Changing a nanobody against a phage helix-turn-helix domain

The target was a helix-turn-helix DNA binding domain protein from an unclassified member of the Caudoviricetes, the tailed phages. The site lay across its helices and adjoining loops, including the C-terminus.

Target sequence: MATVTTKKNMVMLTNITEADRDVLSILALKGRLGYAIRIGRTDGMALAKARQLAEKYNWPEGMKTMKQAERFVLACHAAWKSE

Starting nanobody: QVQLQESGGGLVQAGGSLRLSCAVSGSSVIGYTVDWYRQAPGKQRELVASLNFAGGTNYADSVKGRFTITRDNAKNTVYLQMNSLKPEDTAVYYCHARRAFGDFGSGSSSYWGQGTQVTVSS

Here is the predicted structure of the unmutated complex.
């Protein structure tokens, strides 16, 4: 069981699963991709990380553009929140 | 409370078809990867097909080209279409749902259906 302590130190997060770390990545990417798209810029690092996760989760759609990457990340976020 | 209810099993002649259903209640199916497993007498339980939250699928080699897993989000249900059935497909089939993403240990992360018997006669 993953544990989050009140000390707010990431080193104190014990028993975090890989799936938990993916949630943290999805949340960060949602913010970064959304911002970059709103200001009309490309965030190459966020795009690359989103593509890595999309491959891991067998995303069947394209991942060439920032908007496509955002669609994937929003789908992940929606799935996580629906739980 | 998440529950899985399976249906569609039964007796069928070799070469025939069946469609299994796994109805999900208590949560949206989009938050889950849904798997079908099967277990024949005297054999280990095996993964047959998997459908992740994104629509990506995987199939056991023994069923590729014959079985298709699909999801109907409006009905909150996952299906296993089984075509060209063989006596070797005879087994109890189980629906299994696992959370697509982590829950940081906050609760149950996977659920099983009760199993449904599929019997394929020669």
């Amino acid at each position: 069981m993953a544990t989050v302590t009140t000390k707010k130190n990431m080193v104190m997060l014990t028993n975090i699963t890989e799936a938990d770390r993916d949630v943290l990545s999805i949340l960060a990417l949602k913010g970064r991709l959304g911002y970059a798209i709103r200001i009309g810029r490309t965030d190459g690092m966020a795009l690359a990380k989103a593509r890595q996760l999309a491959e891991k989760y067998n995303w069947p759609e394209g991942m060439k553009t920032m908007k496509q990457a955002e669609r994937f990340v929003l789908a992940c976020h929606a799935a996580w929140k629906s739980e | 409370q998440v529950q899985l209810q399976e249906s569609g099993g039964g007796l069928v002649q070799a070469g025939g078809s069946l469609r299994l259903s796994c109805a999900v209640s208590g949560s949206s199916v989009i938050g889950y990867t849904v798997d079908w497993y099967r277990q024949a007498p005297g054999k280990q339980r095996e993964l047959v097909a998997s459908l992740n939250f994104a629509g990506g699928t995987n199939y056991a080699d023994s069923v590729k080209g014959r079985f298709t897993i699909t999801r109907d989000n409006a009905k909150n249900t996952v299906y296993l279409q089984m075509n060209s059935l063989k006596p070797e497909d005879t087994a109890v089939y189980y629906c299994h749902a696992r959370r697509a993403f982590g829950d940081f240990g906050s609760g149950s992360s996977s659920y099983w259906g009760q199993g449904t018997q599929v019997t394929v006669s020669s």

Numbering runs sequentially along each chain, without an antibody scheme. All structures and binding outcomes were computed, and none was checked by experiment. Each round changed the parent, meaning the best design so far.

Round 1 made S27L in CDR1, and the predicted stability of the complex stayed about the same. The serine had hydrogen-bonded to the backbone of target S82, whereas leucine found no lasting contact, and binder I30 also lost its packing on S82. These contacts appeared dispensable, and the parent was retained.

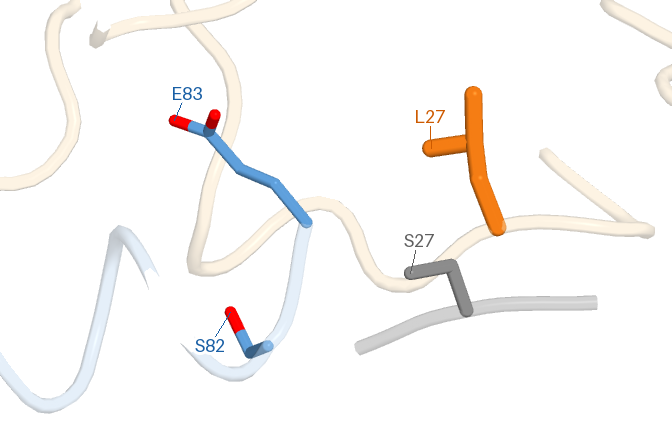
S27L beside target S82 and E83, with the old side chain gray, the new one orange and target residues blue. Each close-up shows one of several predicted models, with close polar atoms joined by dashes; a bond that most other predictions lack is treated as absent in the text.

In round 2, introducing R99H+F101K+G102I+G105M into CDR3 sharply decreased predicted affinity. No reliable binding pose emerged. In the parent, R99 formed a salt bridge with target E83, F101 rested against target Y57, C76, A79 and W80, and the G102 backbone bonded to target A19 and W80. G105 only grazed the target's N-terminus. No single change could be blamed, and all were dropped.

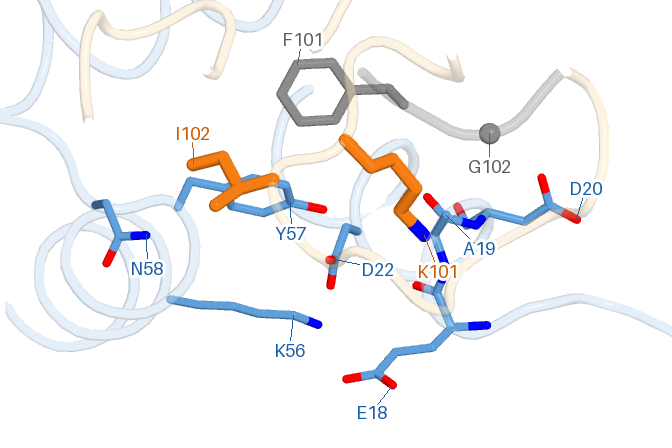
F101K and G102I overlaid on the parent's pose, near target A19, D20 and Y57.

Round 3 tried R99E alone, which seemed to hurt badly in the model. The complex could not be placed with confidence. Glutamate reversed the charge facing target E83, probably turning attraction into repulsion, so arginine stayed.

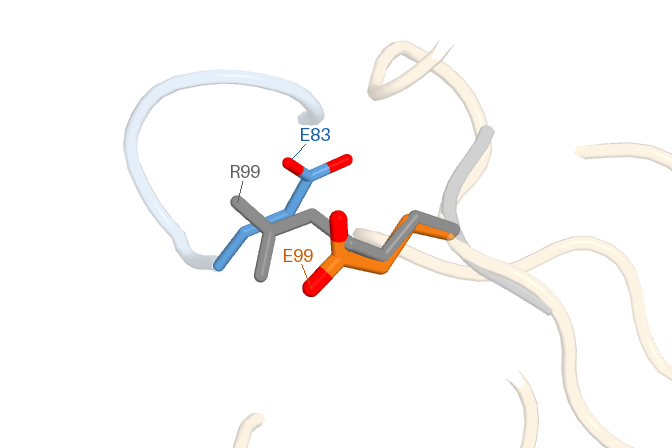
R99E overlaid on the parent's pose, beside target E83.

For D103H in round 4, the prediction was a large increase in binding. This CDR3 aspartate had bonded through its backbone to target D20 while holding a like charge close to it. Histidine kept that bond, packed against target W80 and E83, and hydrogen-bonded to E83. Binder R99 traded its salt bridge for a bond to the E83 backbone, and binder I30 stopped packing on target S82. Relief of repulsion on this acidic surface probably contributed to the gain. The variant became the parent.

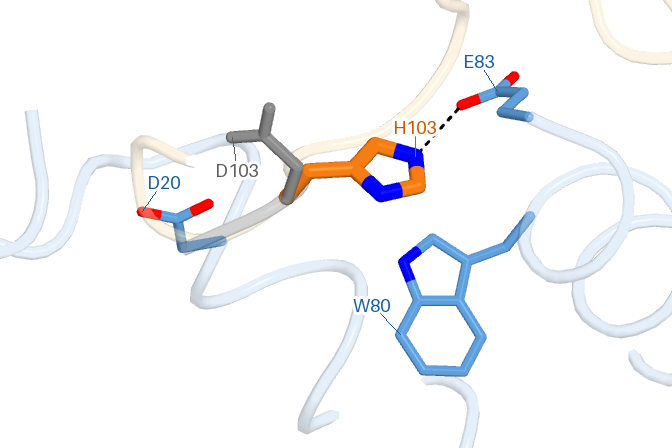
D103H among target D20, W80 and E83.

Round 5 made G102L, which was predicted to destabilize the complex severely. It yielded no dependable pose. Glycine lets a backbone approach closely and turn tightly, so leucine may have crowded target A19 and W80 or distorted CDR3. Glycine was kept.

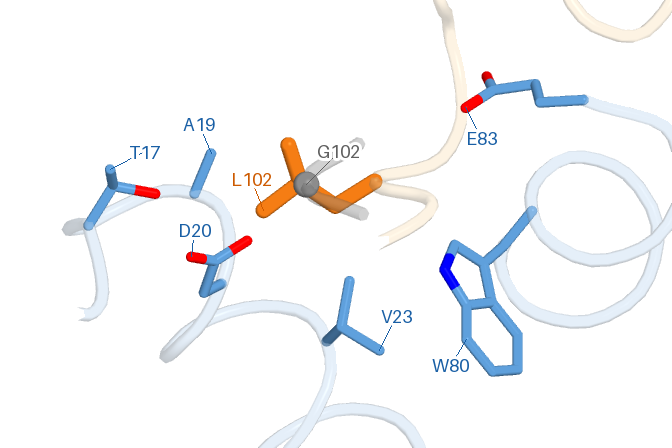
G102L overlaid on the parent's pose, near target A19, D20, V23 and W80.

Introducing G56S+A100S in round 6 increased predicted affinity. In CDR2, G56 had only brushed target N58 and P60, but serine hydrogen-bonded to the N58 backbone. In CDR3, S100 kept alanine's backbone bond to target E83. Binder F53 and A54 gained packing on target W59 and P60, respectively. Binder R99 returned from its backbone bond to the salt bridge, while H103 lost its packing on target W80 and E83. Both changes were carried forward, their separate contributions unknown.

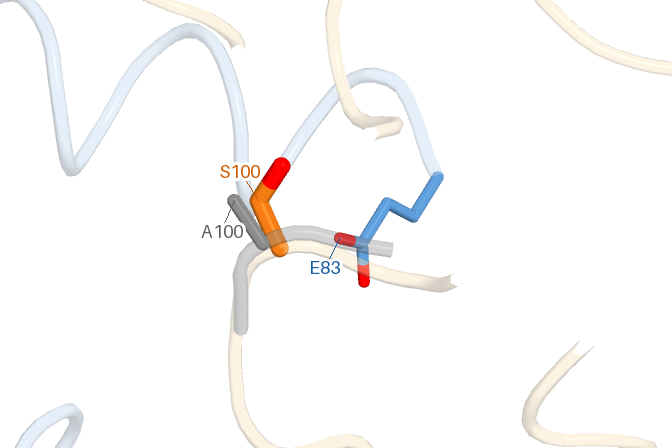
A100S beside target E83.

In round 7, the CDR1 change G31L seemed to do serious harm to modelled binding. Leucine packed on target E83 but lost glycine's backbone bond to target S82. Although binder N52 gained a bond to the target N58 backbone, binder F53 lost its packing on target Y57, and R99 and S100 each lost a contact with E83. Leucine may have displaced more useful partners of that residue, and it was discarded.

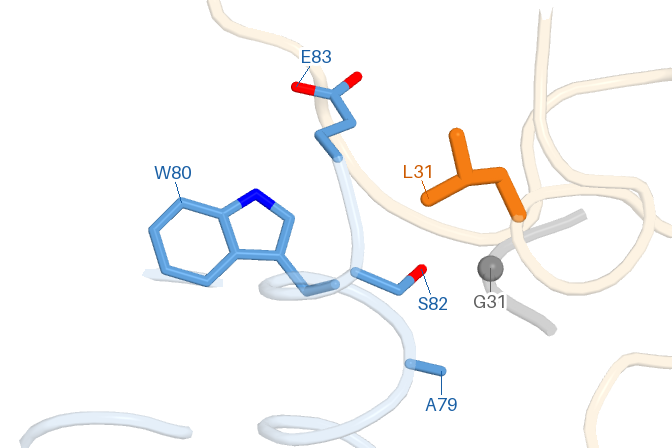
G31L near target A79, W80, S82 and E83.

For S56M in round 8, computed binding showed essentially no difference. Methionine gave up the bond to target N58 and only skimmed N58 and P60, while binder F53 lost its packing on target Y57. The serine's bond therefore seemed inessential, though the parent remained in place.

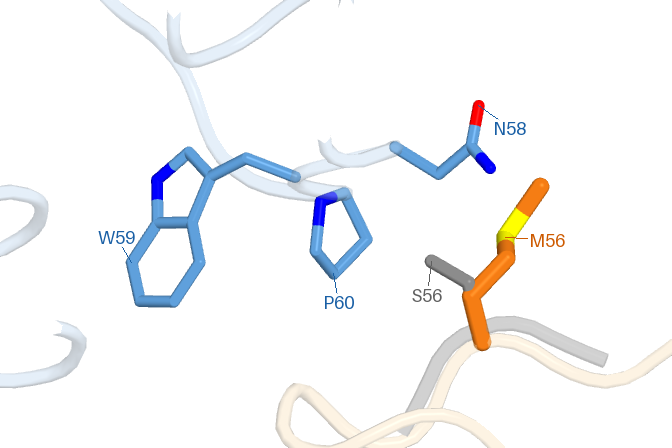
S56M beside target N58, W59 and P60.

Round 9 combined I30S+S56T+S108R+S110E, with a predicted stabilization of the complex. In CDR1, I30 had made only glancing contact with target A79 and S82, whereas serine hydrogen-bonded to S82. T56 preserved the bond to the target N58 backbone. Binder S27 bonded to the S82 backbone again, and binder Y32 gained packing on target E83. CDR3 positions 108 and 110 had no persistent target contact before or after. A small polar residue plausibly suited position 30, but its effect was not isolated. All four changes entered the parent.

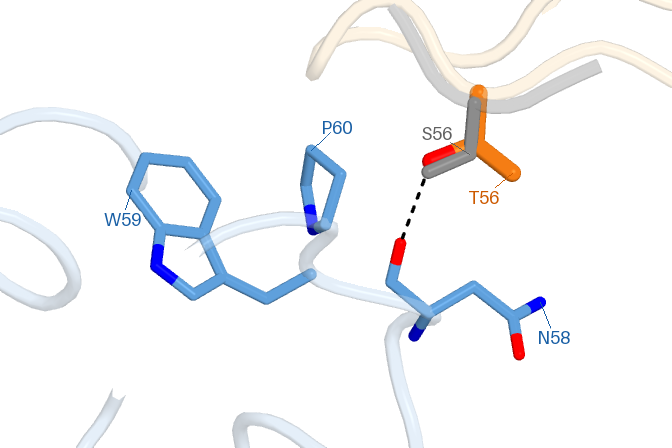
S56T beside target N58, W59 and P60.

Introducing F101H in round 10 greatly decreased predicted affinity. The model found no convincing pose. Phenylalanine had occupied a largely hydrophobic pocket formed by target I26, Y57, C76, A79 and W80. Histidine is also aromatic, but was probably too small and polar to replace it. The change was rejected.

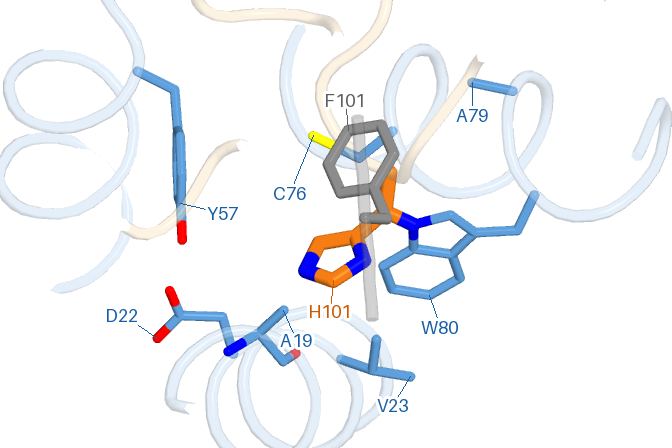
F101H near target Y57, C76, A79 and W80.

In round 11, F101P+G105D seemed to hurt modelled binding heavily. Again the pose was uncertain. Proline removed the aromatic ring and constrained a backbone that had bonded to target E83, while aspartate added charge where glycine had grazed target M1 and A2. Losing phenylalanine could have been enough, given round 10. Neither change was kept.

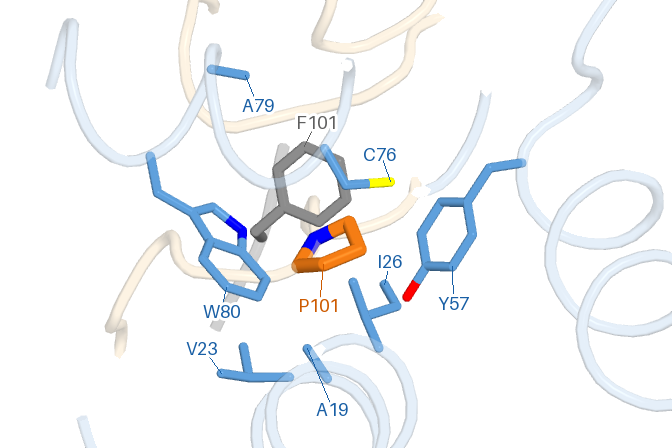
F101P near target I26, Y57, C76, A79 and W80.

For Y32L+R99Y+F101K+H103W in round 12, the prediction was a steep decrease in binding. No trustworthy pose was obtained. The set replaced two partners of target E83, put a charge at the pocket-filling position and enlarged the residue beside target D20. It was dropped without revealing whether L32 or W103 would be tolerated alone.

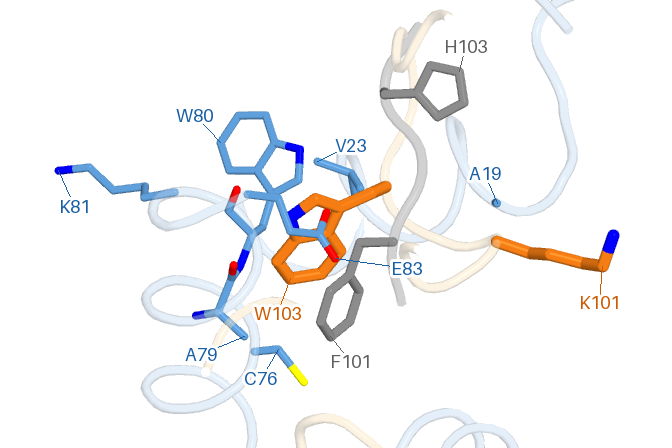
H103W and F101K overlaid on the parent's pose, near target C76, A79, W80 and E83.

Round 13 made R99G, which strongly destabilized the predicted complex. It too lacked a reliable pose. Glycine brought no negative charge, so repulsion was not needed to explain losses at this position. Arginine's reach toward target E83, or its support of the loop, seemed to matter, and it was retained.

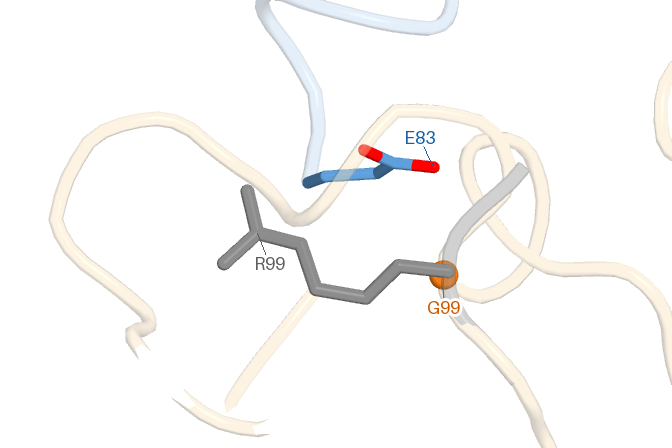
R99G overlaid on the parent's pose, beside target E83.

Introducing F53Y+F104I in round 14 lowered predicted affinity drastically. The binding pose was unresolved. In CDR2, F53 had packed on target Y57, W59, A75, C76 and A79, where an added hydroxyl might fit poorly. In CDR3, F104 had covered target D20, V23 and L24, which branched isoleucine might do less well. Either could have been responsible, and both phenylalanines stayed.

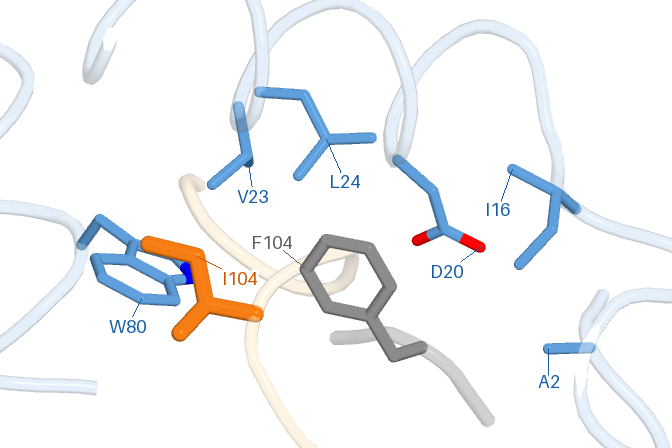
F104I overlaid on the parent's pose, near target D20, V23 and L24.

In round 15, S27E+G31R seemed to do little to computed binding. Glutamate lost the bond to target S82, while arginine packed on S82 and bonded to its backbone. Binder Y32 and R99 lost packing on target E83, and binder F53 on target Y57. Size alone thus did not explain the G31L result, and arginine perhaps suited the polar terminus better. The parent was retained.

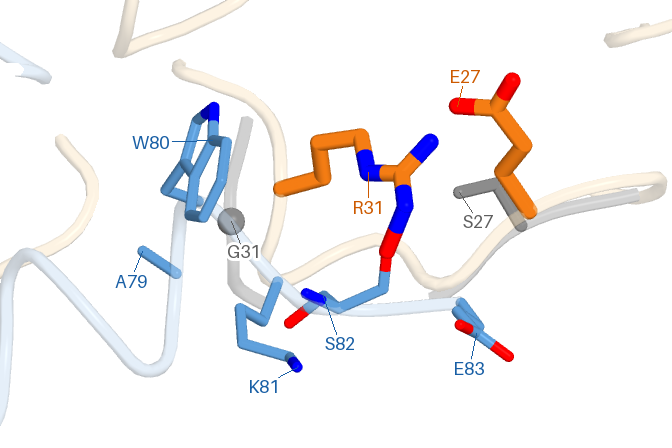
G31R and S27E near target K81, S82 and E83.

For S28N in round 16, predicted binding was about level with the parent's. Asparagine turned a faint CDR1 contact with target S82 into packing, but this brought no evident benefit and was not adopted.

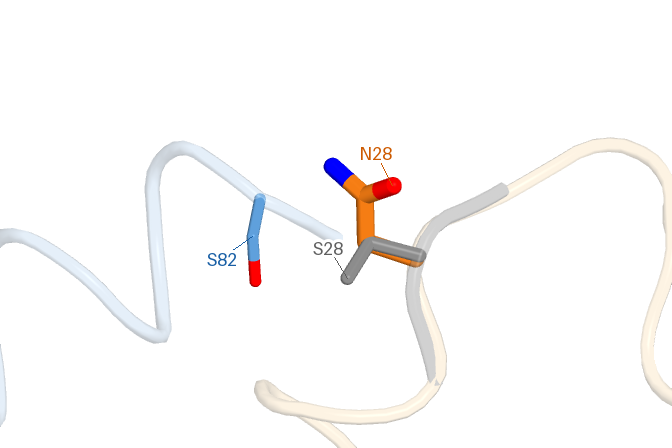
S28N beside target S82.

Round 17 combined Y32W+R99P+S100D+F104E, and the complex was predicted to be far less stable. No credible pose remained. The set enlarged Y32, removed the salt bridge and placed acids near target E83 and D20, one at the expense of a hydrophobic ring. Several causes were plausible, and all four changes were discarded.

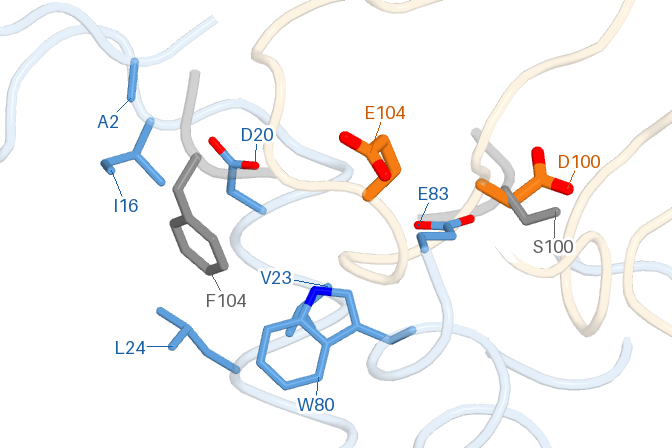
F104E and S100D overlaid on the parent's pose, near target D20, V23, L24 and E83.

The best design came from round 9 and carried I30S+S56T+A100S+D103H+S108R+S110E. Its modelled interface was confident, and its predicted binding far exceeded that of the starting nanobody.

Final sequence: QVQLQESGGGLVQAGGSLRLSCAVSGSSVSGYTVDWYRQAPGKQRELVASLNFAGTTNYADSVKGRFTITRDNAKNTVYLQMNSLKPEDTAVYYCHARRSFGHFGSGRSEYWGQGTQVTVSS

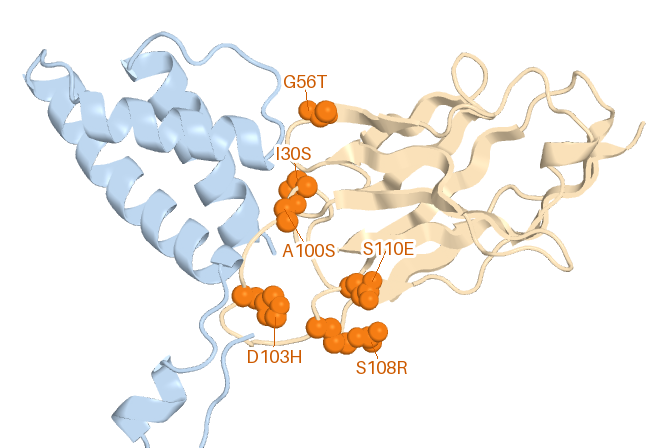
The final complex, with the target pale blue, the binder pale orange and the changed side chains as orange spheres.

Against this target, the predictions favored a CDR3 with arginine at 99 facing target E83, phenylalanine at 101 in the hydrophobic pocket, glycine at 102 beside target W80, and histidine over aspartate at 103 near target D20. Binder F53 and F104 covered further hydrophobic surface and appeared worth preserving, although they were only changed together. Small hydroxyl-bearing residues at binder positions 30, 56 and 100 accompanied gains made in combination, while positions 27, 28 and 56 tolerated variation. The predictions disfavored acids facing target D20 or E83, loss of R99 or F101, bulk at binder position 102 and leucine at binder position 31.